A phenylalanine on a short helical turn lies at the centre of this binding site, flanked by a loop that offers backbone groups for hydrogen bonding and by helices bearing hydrophobic side chains. The target is a DUF4286 family protein from Acidocella sp., possibly a single domain of it, and the binder is a nanobody. Every structure and outcome described here comes from computation, with no measurement behind it.

Target: SEEPEMPNTLMLVFTKPLSPELEGEYNEWYSNKHLWDLTGVPGVIAATRYSMAEAFVPPGAPDGPRNYLAIYEIEGDSAEDIQRFWDALIAGIGFGGVDASATLDFSTISVSFAVPITPRVTRG

Starting nanobody: QVQLVESGGGLVQPGGRLRLSCAASGFIFSRINVQWYRQSPGTERELVAAIDSSGSSIDYGDSVKGRFTISRDNAKTTVYLEMNSLKPEDTATYYCSALWVFQPYWGRGTQVTVSS

Predicted structure:
């Protein structure tokens, strides 16, 4: 039988605005400029932003920052692939210069990578 | 290759004044935004001041507004924090930070102690 197609590797980036007063500017910059710029980096397949749910936190959940999450789907799934992608990203390849908005809180940024270990599972 | 070095901290009397410097090297300085943070033992890191790459967008933490001034000199690749009317509550290690893409870089900090 044919092997099912695996989902893409993810880069998960948690950020938050520097203050509530700057949140509008932060979101406009991130959603309308930054996210699009990052799709120019070699290996980026797609990008989507999420607001960490202001509307619901499960009972008993550990305290955590109420941040925004950007998920980038990237090509490759080996350590070498991820390192190559990271090097290109840090070098600014593909997006015309690296600008971080002054509206970001630098002290709370979190970046991690997740490789797929299953195909996408749906009720069939 | 990239580095941030804070200087200008020290011991000062209440009501006194200090000027902190954050010397940046290895960055394309005209493209980086810089923020000052401070931290006392047992507390979380607190925003003090922020300045964008153009110098036109500036923000301050509520506890320092009106007393501290952030500025930058792109020719010297340095960001300054002028601290006036210092109070014992300002005692902390002060860190400058720059963000390159998604990687924050931090200096090692400079100690400010306000005590009589």
């Amino acid at each position: 039988s044919e092997e099912p197609e695996m989902p893409n590797t993810l880069m998960l980036v948690f950020t938050k605005p520097l203050s509530p007063e700057l949140e509008g500017e932060y979101n406009e910059w991130y959603s309308n400029k930054h996210l699009w710029d990052l799709t120019g980096v070699p290996g980026v397949i797609a990008a989507t932003r999420y607001s960490m749910a202001e509307a619901f936190v499960p009972p008993g959940a550990p305290d955590g920052p109420r941040n925004y999450l950007a998920i980038y789907e990237i090509e490759g799934d080996s350590a070498e692939d991820i390192q190559r992608f990271w090097d290109a990203l840090i070098a600014g390849i593909g997006f015309g210069g690296v600008d971080a908005s002054a509206t970001l809180d630098f002290s709370t940024i979190s970046v991690s990578f997740a490789v797929p270990i299953t195909p996408r599972v749906t009720r069939g | 290759q990239v580095q941030l070095v804070e200087s200008g901290g020290g011991l000062v009397q209440p009501g006194g004044r200090l000027r902190l410097s954050c010397a940046a090297s290895g960055f394309i300085f005209s493209r980086i935004n810089v923020q000052w943070y401070r931290q006392s033992p047992g507390t979380e890191r607190e925003l003090v001041a922020a300045i964008d790459s153009s110098g036109s967008s500036i923000d301050y933490g509520d506890s320092v507004k009106g007393r501290f001034t952030i500025s930058r000199d792109n020719a010297k690749t340095t960001v300054y924090l002028e601290m006036n009317s210092l109070k014992p509550e300002d005692t902390a290690t002060y860190y400058c930070s720059a963000l390159w893409v998604f990687q924050p870089y931090w200096g090692r900090g400079t100690q400010v102690t306000v005590s009589s």

Numbering runs sequentially along each chain and follows no antibody scheme. Mutations and numbered positions always refer to the binder. That central phenylalanine, the target's F106, initially touches binder Q35 and L99, while framework Y37 hydrogen-bonds to its backbone and to target D105. The binder's CDR1 meets the loop around target A100, and CDR3 reaches target H34, L89 and F95. Each round applies several script-chosen mutations to the current lead, so no outcome can be assigned to one mutation alone.

Round 1 introduces N33P+V101R+Q103I, and the prediction is better binding. In CDR1, proline gives up a hydrogen bond to the backbone of target A100 but spreads across target A100, S101, A102 and F106. In CDR3, R101 trades hydrophobic contact with target L89 and V98 for hydrogen bonds to the backbone of target I90 and A91, plausibly a good match for carbonyls at a helix end. I103 settles against target W86, which glutamine only grazes. All three mutations are carried forward.

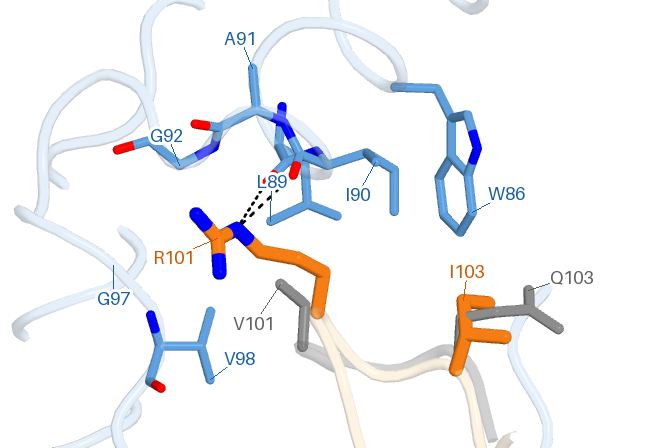
V101R and Q103I near target W86, L89, I90 and A91, with old side chains gray, new ones orange and target residues blue. The close-ups each come from a single predicted structure, whose polar contacts are dashed; a bond that most other predictions lack is treated as absent in the text.

In round 2, R31K+F102G appears beneficial to predicted binding. CDR1's K31 gains a hydrogen bond to the backbone of target G97. Glycine in CDR3 abandons the phenylalanine's packing against target H34 and L38, while neighbouring I103 picks up target L89. Removing the ring may let the loop settle differently, although the contacts do not fully explain the gain. This variant becomes the current lead.

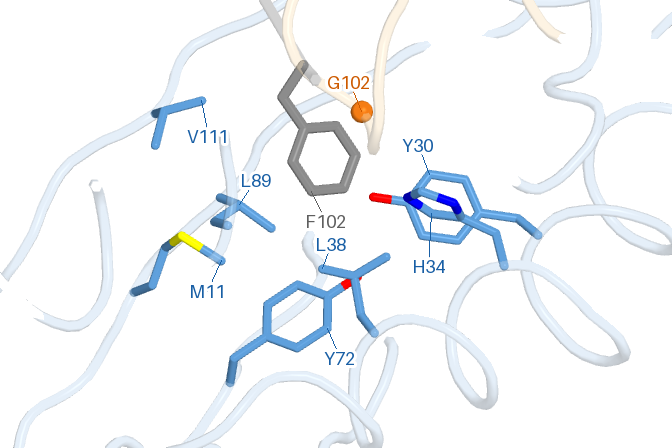
F102G beside target Y30, H34, L38 and Y72.

With S30N+G102N in round 3, the binder is expected to bind less readily. N102 hydrogen-bonds to target H34, but binder I103 loses target L89, and position 30 in CDR1 loses its faint contact with target D99. The new bond evidently does not compensate in this setting, and the lead is unchanged.

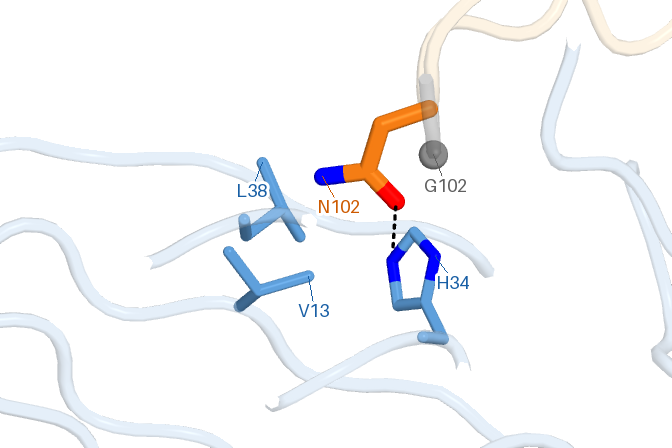
G102N with target V13, H34 and L38.

Round 4 tests S30E+S53Y+G102S+P104I, which is predicted to associate far less readily than the current lead. In CDR2, tyrosine replaces a hydrogen bond to target D99 with packing against target A100, and E30 finds no stable partner. The backbone of S102 bonds to target D99, and I104 adds target F106 to its contact with I109. The lost serine bond, or the loss of proline's rigidity in CDR3, may outweigh these additions.

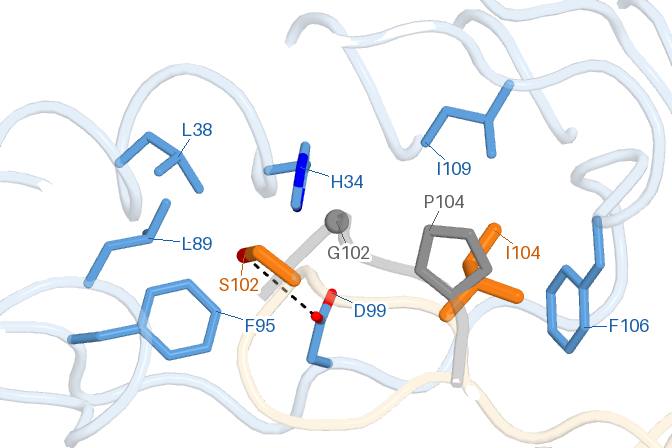
G102S and P104I among target H34, D99, F106 and I109.

The S97F+I103F variant of round 5 is modelled as a much weaker binder than the current lead. It yields no reliable complex, so its contacts are unknown. In the lead, S97 lies against target F106 and I103 against target W86 and L89, and aromatic rings may be too large for one or both spaces.

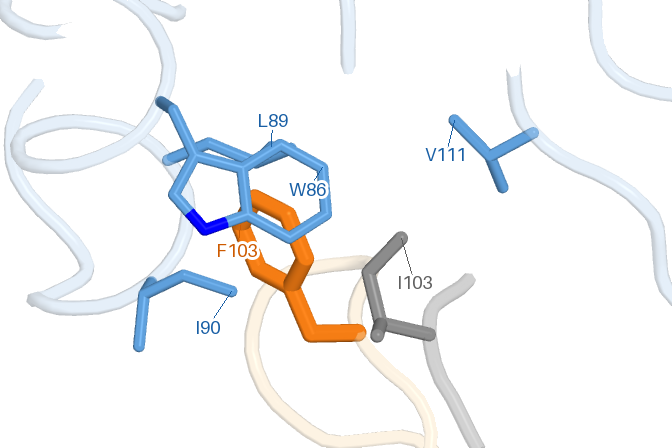
I103F overlaid on the earlier design's pose, near target W86, L89 and I90.

For P33M+D59Y in round 6, the forecast is much worse binding. Y59 in CDR2 reaches target L22, A102 and T103 and hydrogen-bonds to target E25. Methionine, however, loses proline's contact with target A100, and binder Q35 loses a bond to the backbone of target A102. Added contact at the edge seems not to offset a disturbed fit along this loop.

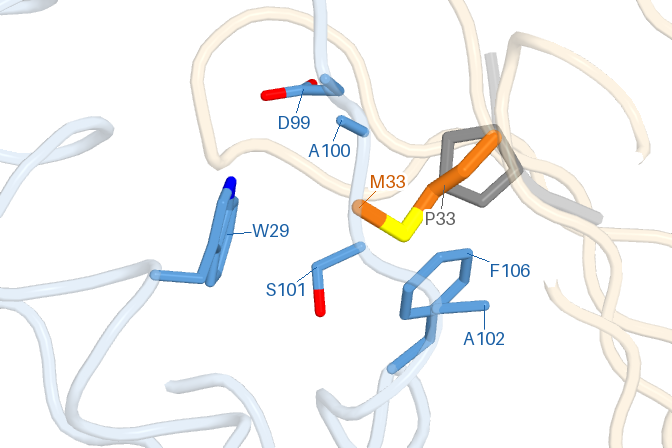
P33M against target A100, S101, A102 and F106.

In round 7, S53Y+L99G appears detrimental to predicted binding. Y53 again gives up the hydrogen bond to target D99, this time resting against target V98. Glycine in CDR3 removes nearly all of leucine's contact with target A100, L104 and F106, and binder I103 slips off target L89. Any of these losses could contribute.

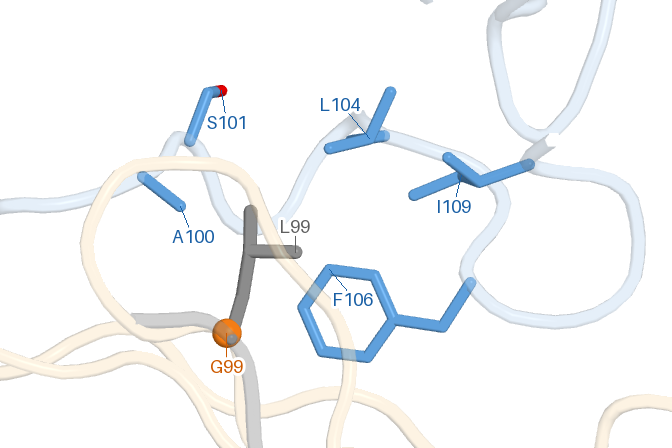
L99G beside target A100, L104 and F106.

Carrying I51L+R101D in round 8, the binder is expected to bind about as before. Position 51 in CDR2 only brushes target A102 with either side chain. D101 keeps contact with target F95 and bonds to the backbone of target G92, where arginine bonds to that of I93. The tolerated charge reversal suggests that backbone bonding matters more here than positive charge. The current lead stays.

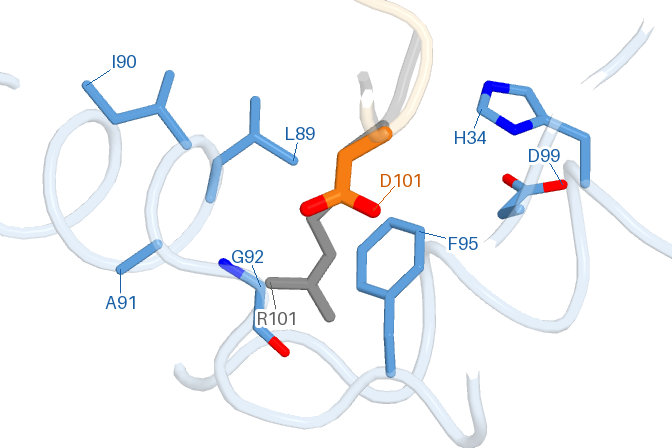
R101D near target L89, G92 and F95.

Round 9 makes K31L+P33T+Y105R, and the computed association is far poorer than the lead's. L31 exchanges a hydrogen bond to the backbone of target G97 for contact with target V98. T33 bonds to the backbone of target A100 but no longer reaches F106, while position 105 in CDR3 stays marginal to target I90. Losing proline's shape is a possible cause, though these modest shifts do not explain so large a drop.

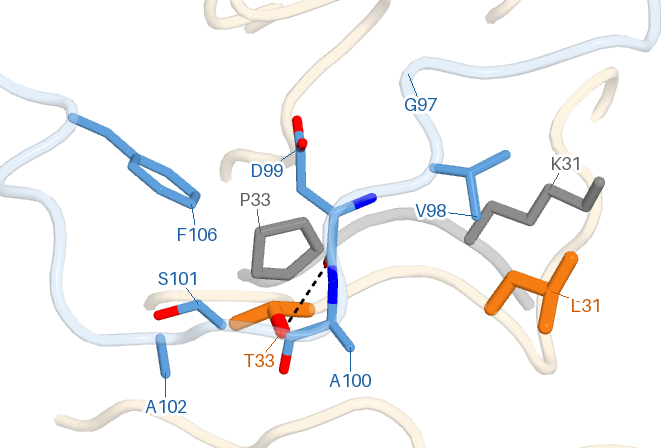
P33T and K31L along target G97, V98, A100 and F106.

Round 10's variant, S30T+P33D+S53T+L99F, is predicted to be a far weaker binder than the current lead. D33 bonds to the backbone of target S101 and A102 but loses F106. T53 drops the bond to target D99, and T30 has no lasting contact. F99 extends to target W29, H34 and I109, yet its bulk may hinder the seating of the loops around it.

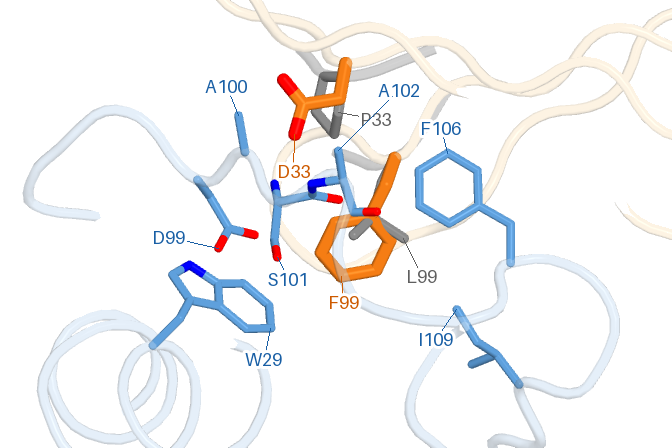
L99F and P33D with target W29, S101, A102, F106 and I109.

The prediction for S97E+G102Y in round 11 is much worse binding. No dependable pose emerges. Glutamate would put a charge against the hydrophobic ring of target F106, and tyrosine would return a large ring to the space by target H34. Either could impede docking.

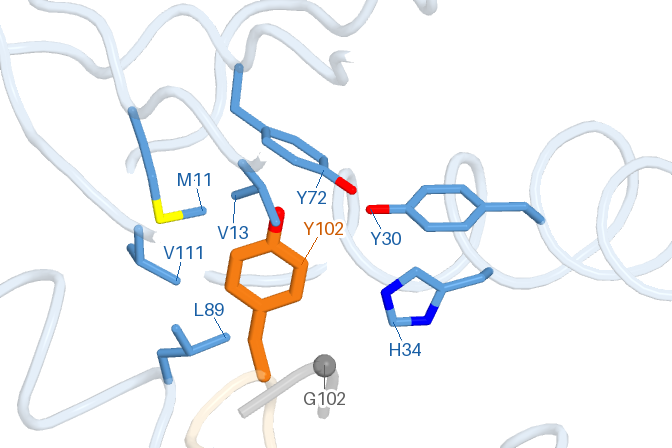
G102Y superimposed on the earlier design's pose, near target Y30, H34 and Y72.

In round 12, D52Y+I103S looks harmful to modelled binding. Y52 in CDR2 gains a hydrogen bond to target E25 and contact with target A102. Serine, however, is too short to keep isoleucine's hold on target W86 and L89, and binder P33 loses target F106. The lost hydrophobic packing probably outweighs the peripheral bond.

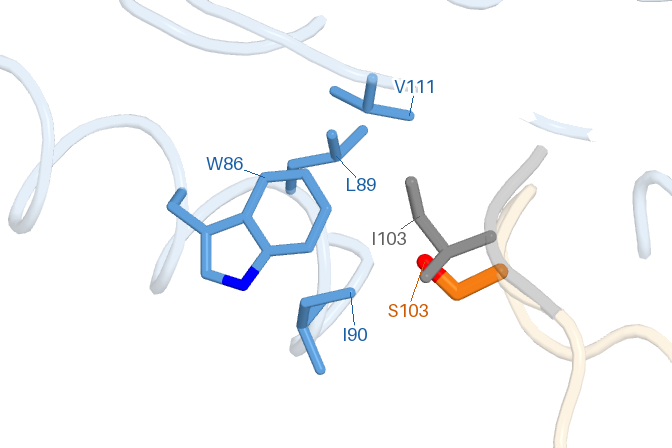
I103S facing target W86, L89 and I90.

With K31R+P33N+L99A+R101V in round 13, the binder is predicted to engage the target less readily. Three of these mutations restore starting residues. R31 loses the bond to target G97, N33 keeps only a bond to the backbone of target A100, and V101 loses the bond to target I93 while its backbone gains one to target D99. A99 retains target F106 but not A100 or L104. Thinner packing along the target's loop may account for the decline.

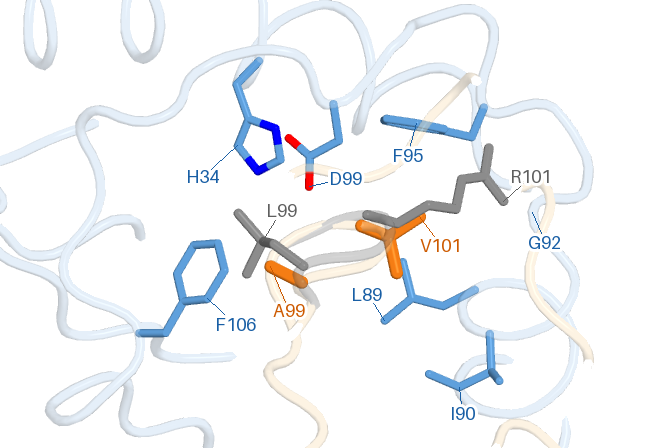
R101V and L99A near target L89, F95, D99 and F106.

Round 14 brings A98S+L99R, expected to associate far less readily than the current lead. The complex cannot be placed with confidence. Binder A98 lies at the fringe of target F106, and L99 sits in the largely nonpolar patch of target A100, L104 and F106, where a long, charged arginine would probably be costly to bury.

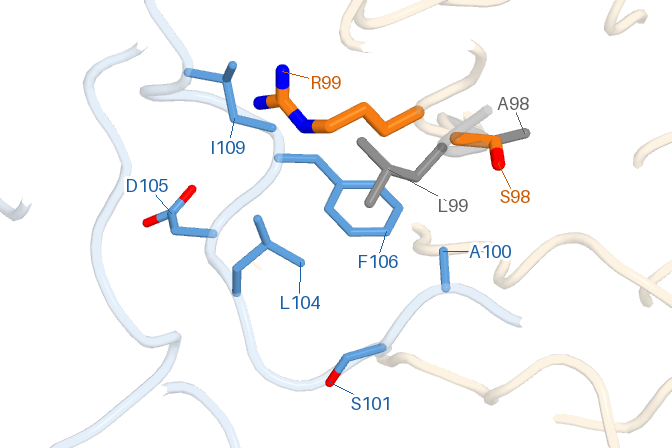
L99R and A98S laid onto the earlier design's pose, beside target L104, F106 and I109.

The L99R+R101Y+Y105R variant of round 15 is computed to be a much weaker binder than the lead. It too lacks a credible pose. The shared L99R strengthens the suspicion against arginine beside target F106, although tyrosine at position 101 could also disrupt bonding to the target's backbone.

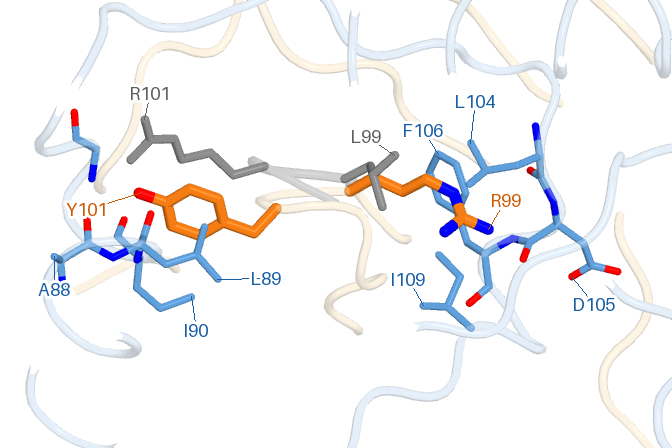
R101Y and L99R overlaid on the earlier design's pose, near target L89, G92, L104 and F106.

Round 16 combines K31G+L99A+W100P+G102N, with better binding as the predicted result. G31 and P100 surrender hydrogen bonds to the backbone of target G97 and I90, respectively, and A99 touches only target F106. In exchange, N102 contacts target W29 and bonds to H34, binder I28 and I32 close against target V98, and R101 pairs backbone to backbone with target D99. Smaller side chains and a stiffening proline may let both loops reseat. L99A and G102N each appear in earlier unfavorable variants, so their value seems to depend on context. All four mutations enter the current lead.

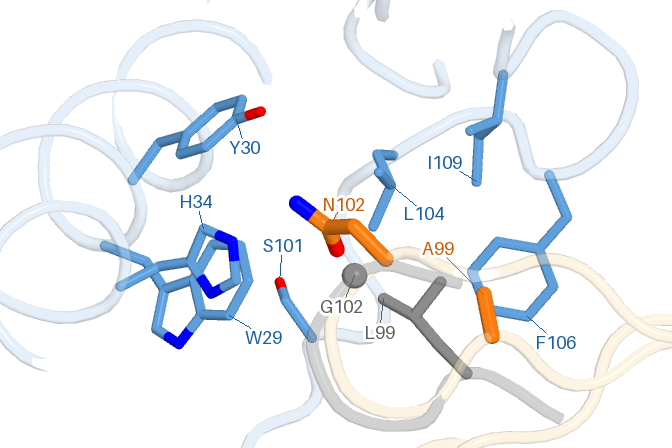
L99A and G102N with target W29, H34 and F106.

In round 17, D59E+N102K appears inconsequential for predicted binding. K102 preserves the hydrogen bond to target H34 and trades target W29 for V13, Y30 and Y72, while E59 reaches target L22. The extra contact may be offset by the cost of burying lysine's charge. Neither mutation is kept.

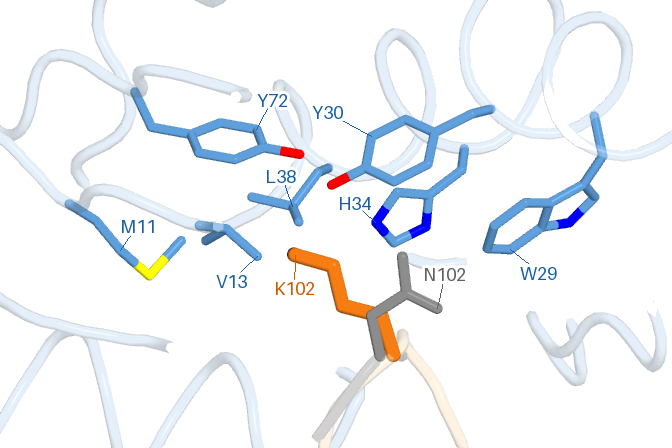
N102K among target V13, Y30, H34 and Y72.

Given G31Y+A98I+A99Y in round 18, the binder is expected to bind far less readily. No trustworthy complex forms. Each mutation enlarges a small residue, position 31 near target V98 and positions 98 and 99 near target F106, so crowding is a reasonable inference.

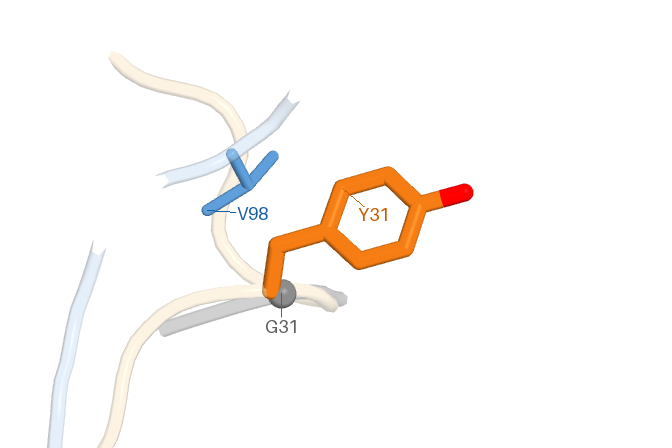
G31Y placed on the earlier design's pose, next to target V98.

Round 19 tests P33F+S97K+R101K, predicted to associate far less readily than the current lead. Its pose is unresolved. Phenylalanine may crowd the loop at target A100 to A102, and K97 would bring charge against target F106. K101 keeps arginine's charge but may not reproduce its bonds to the backbone of target L89 and I90.

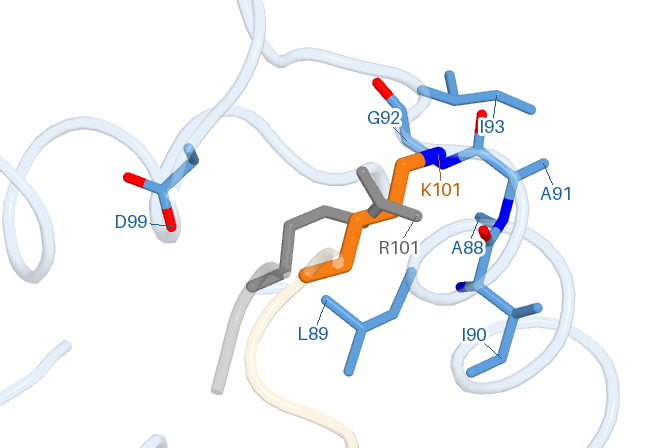
R101K superimposed on the earlier design's pose, near target L89, I90, G92 and D99.

The best design overall is that of round 16, which has a confidently modelled interface and is predicted to bind far better than the starting nanobody. Relative to the start, it carries R31G+N33P+L99A+W100P+V101R+F102N+Q103I.

Final nanobody: QVQLVESGGGLVQPGGRLRLSCAASGFIFSGIPVQWYRQSPGTERELVAAIDSSGSSIDYGDSVKGRFTISRDNAKTTVYLEMNSLKPEDTATYYCSAAPRNIPYWGRGTQVTVSS

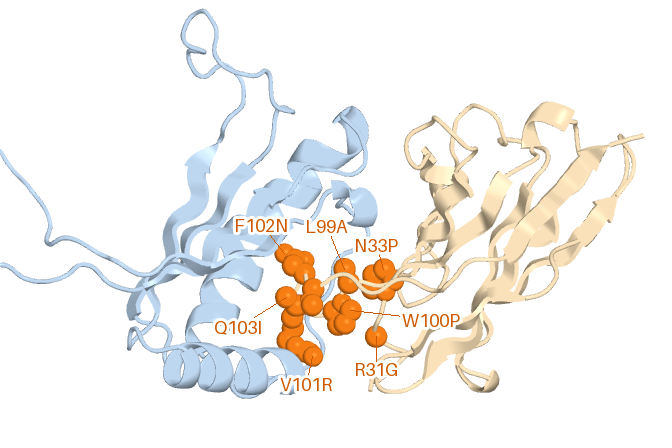
The whole final complex, with the target pale blue, the binder pale orange and side chains that differ from the start as orange spheres.

The predictions favor a binder that surrounds target F106 closely. Binder Q35 and Y37, never varied, hydrogen-bond to the target's L104 to F106 segment, with framework W106 alongside. Position 97 is best left as serine and position 98 as alanine, and position 99 accommodates alanine or leucine depending on its neighbours. Every variant with an aromatic or charged residue at 97 or 99 is predicted to be far worse.

Along the target's V98 to A102 loop, the models favor proline at position 33, since every variant replacing it fares worse, and hydrophobic contact from binder I28 and I32. Glycine at 31 and proline at 100 are supported only as part of their combination. Serine at 53 is worth retaining. At the helices, position 103 suits a medium aliphatic side chain against target W86 and L89. Position 101 suits a residue that bonds to the backbone near target G92, preferably arginine, though aspartate is tolerated. In the final background, position 102 suits a polar partner for target H34, either asparagine or lysine. The predictions argue against adding bulk or charge beside target F106, and against trading central packing for peripheral contacts from CDR2.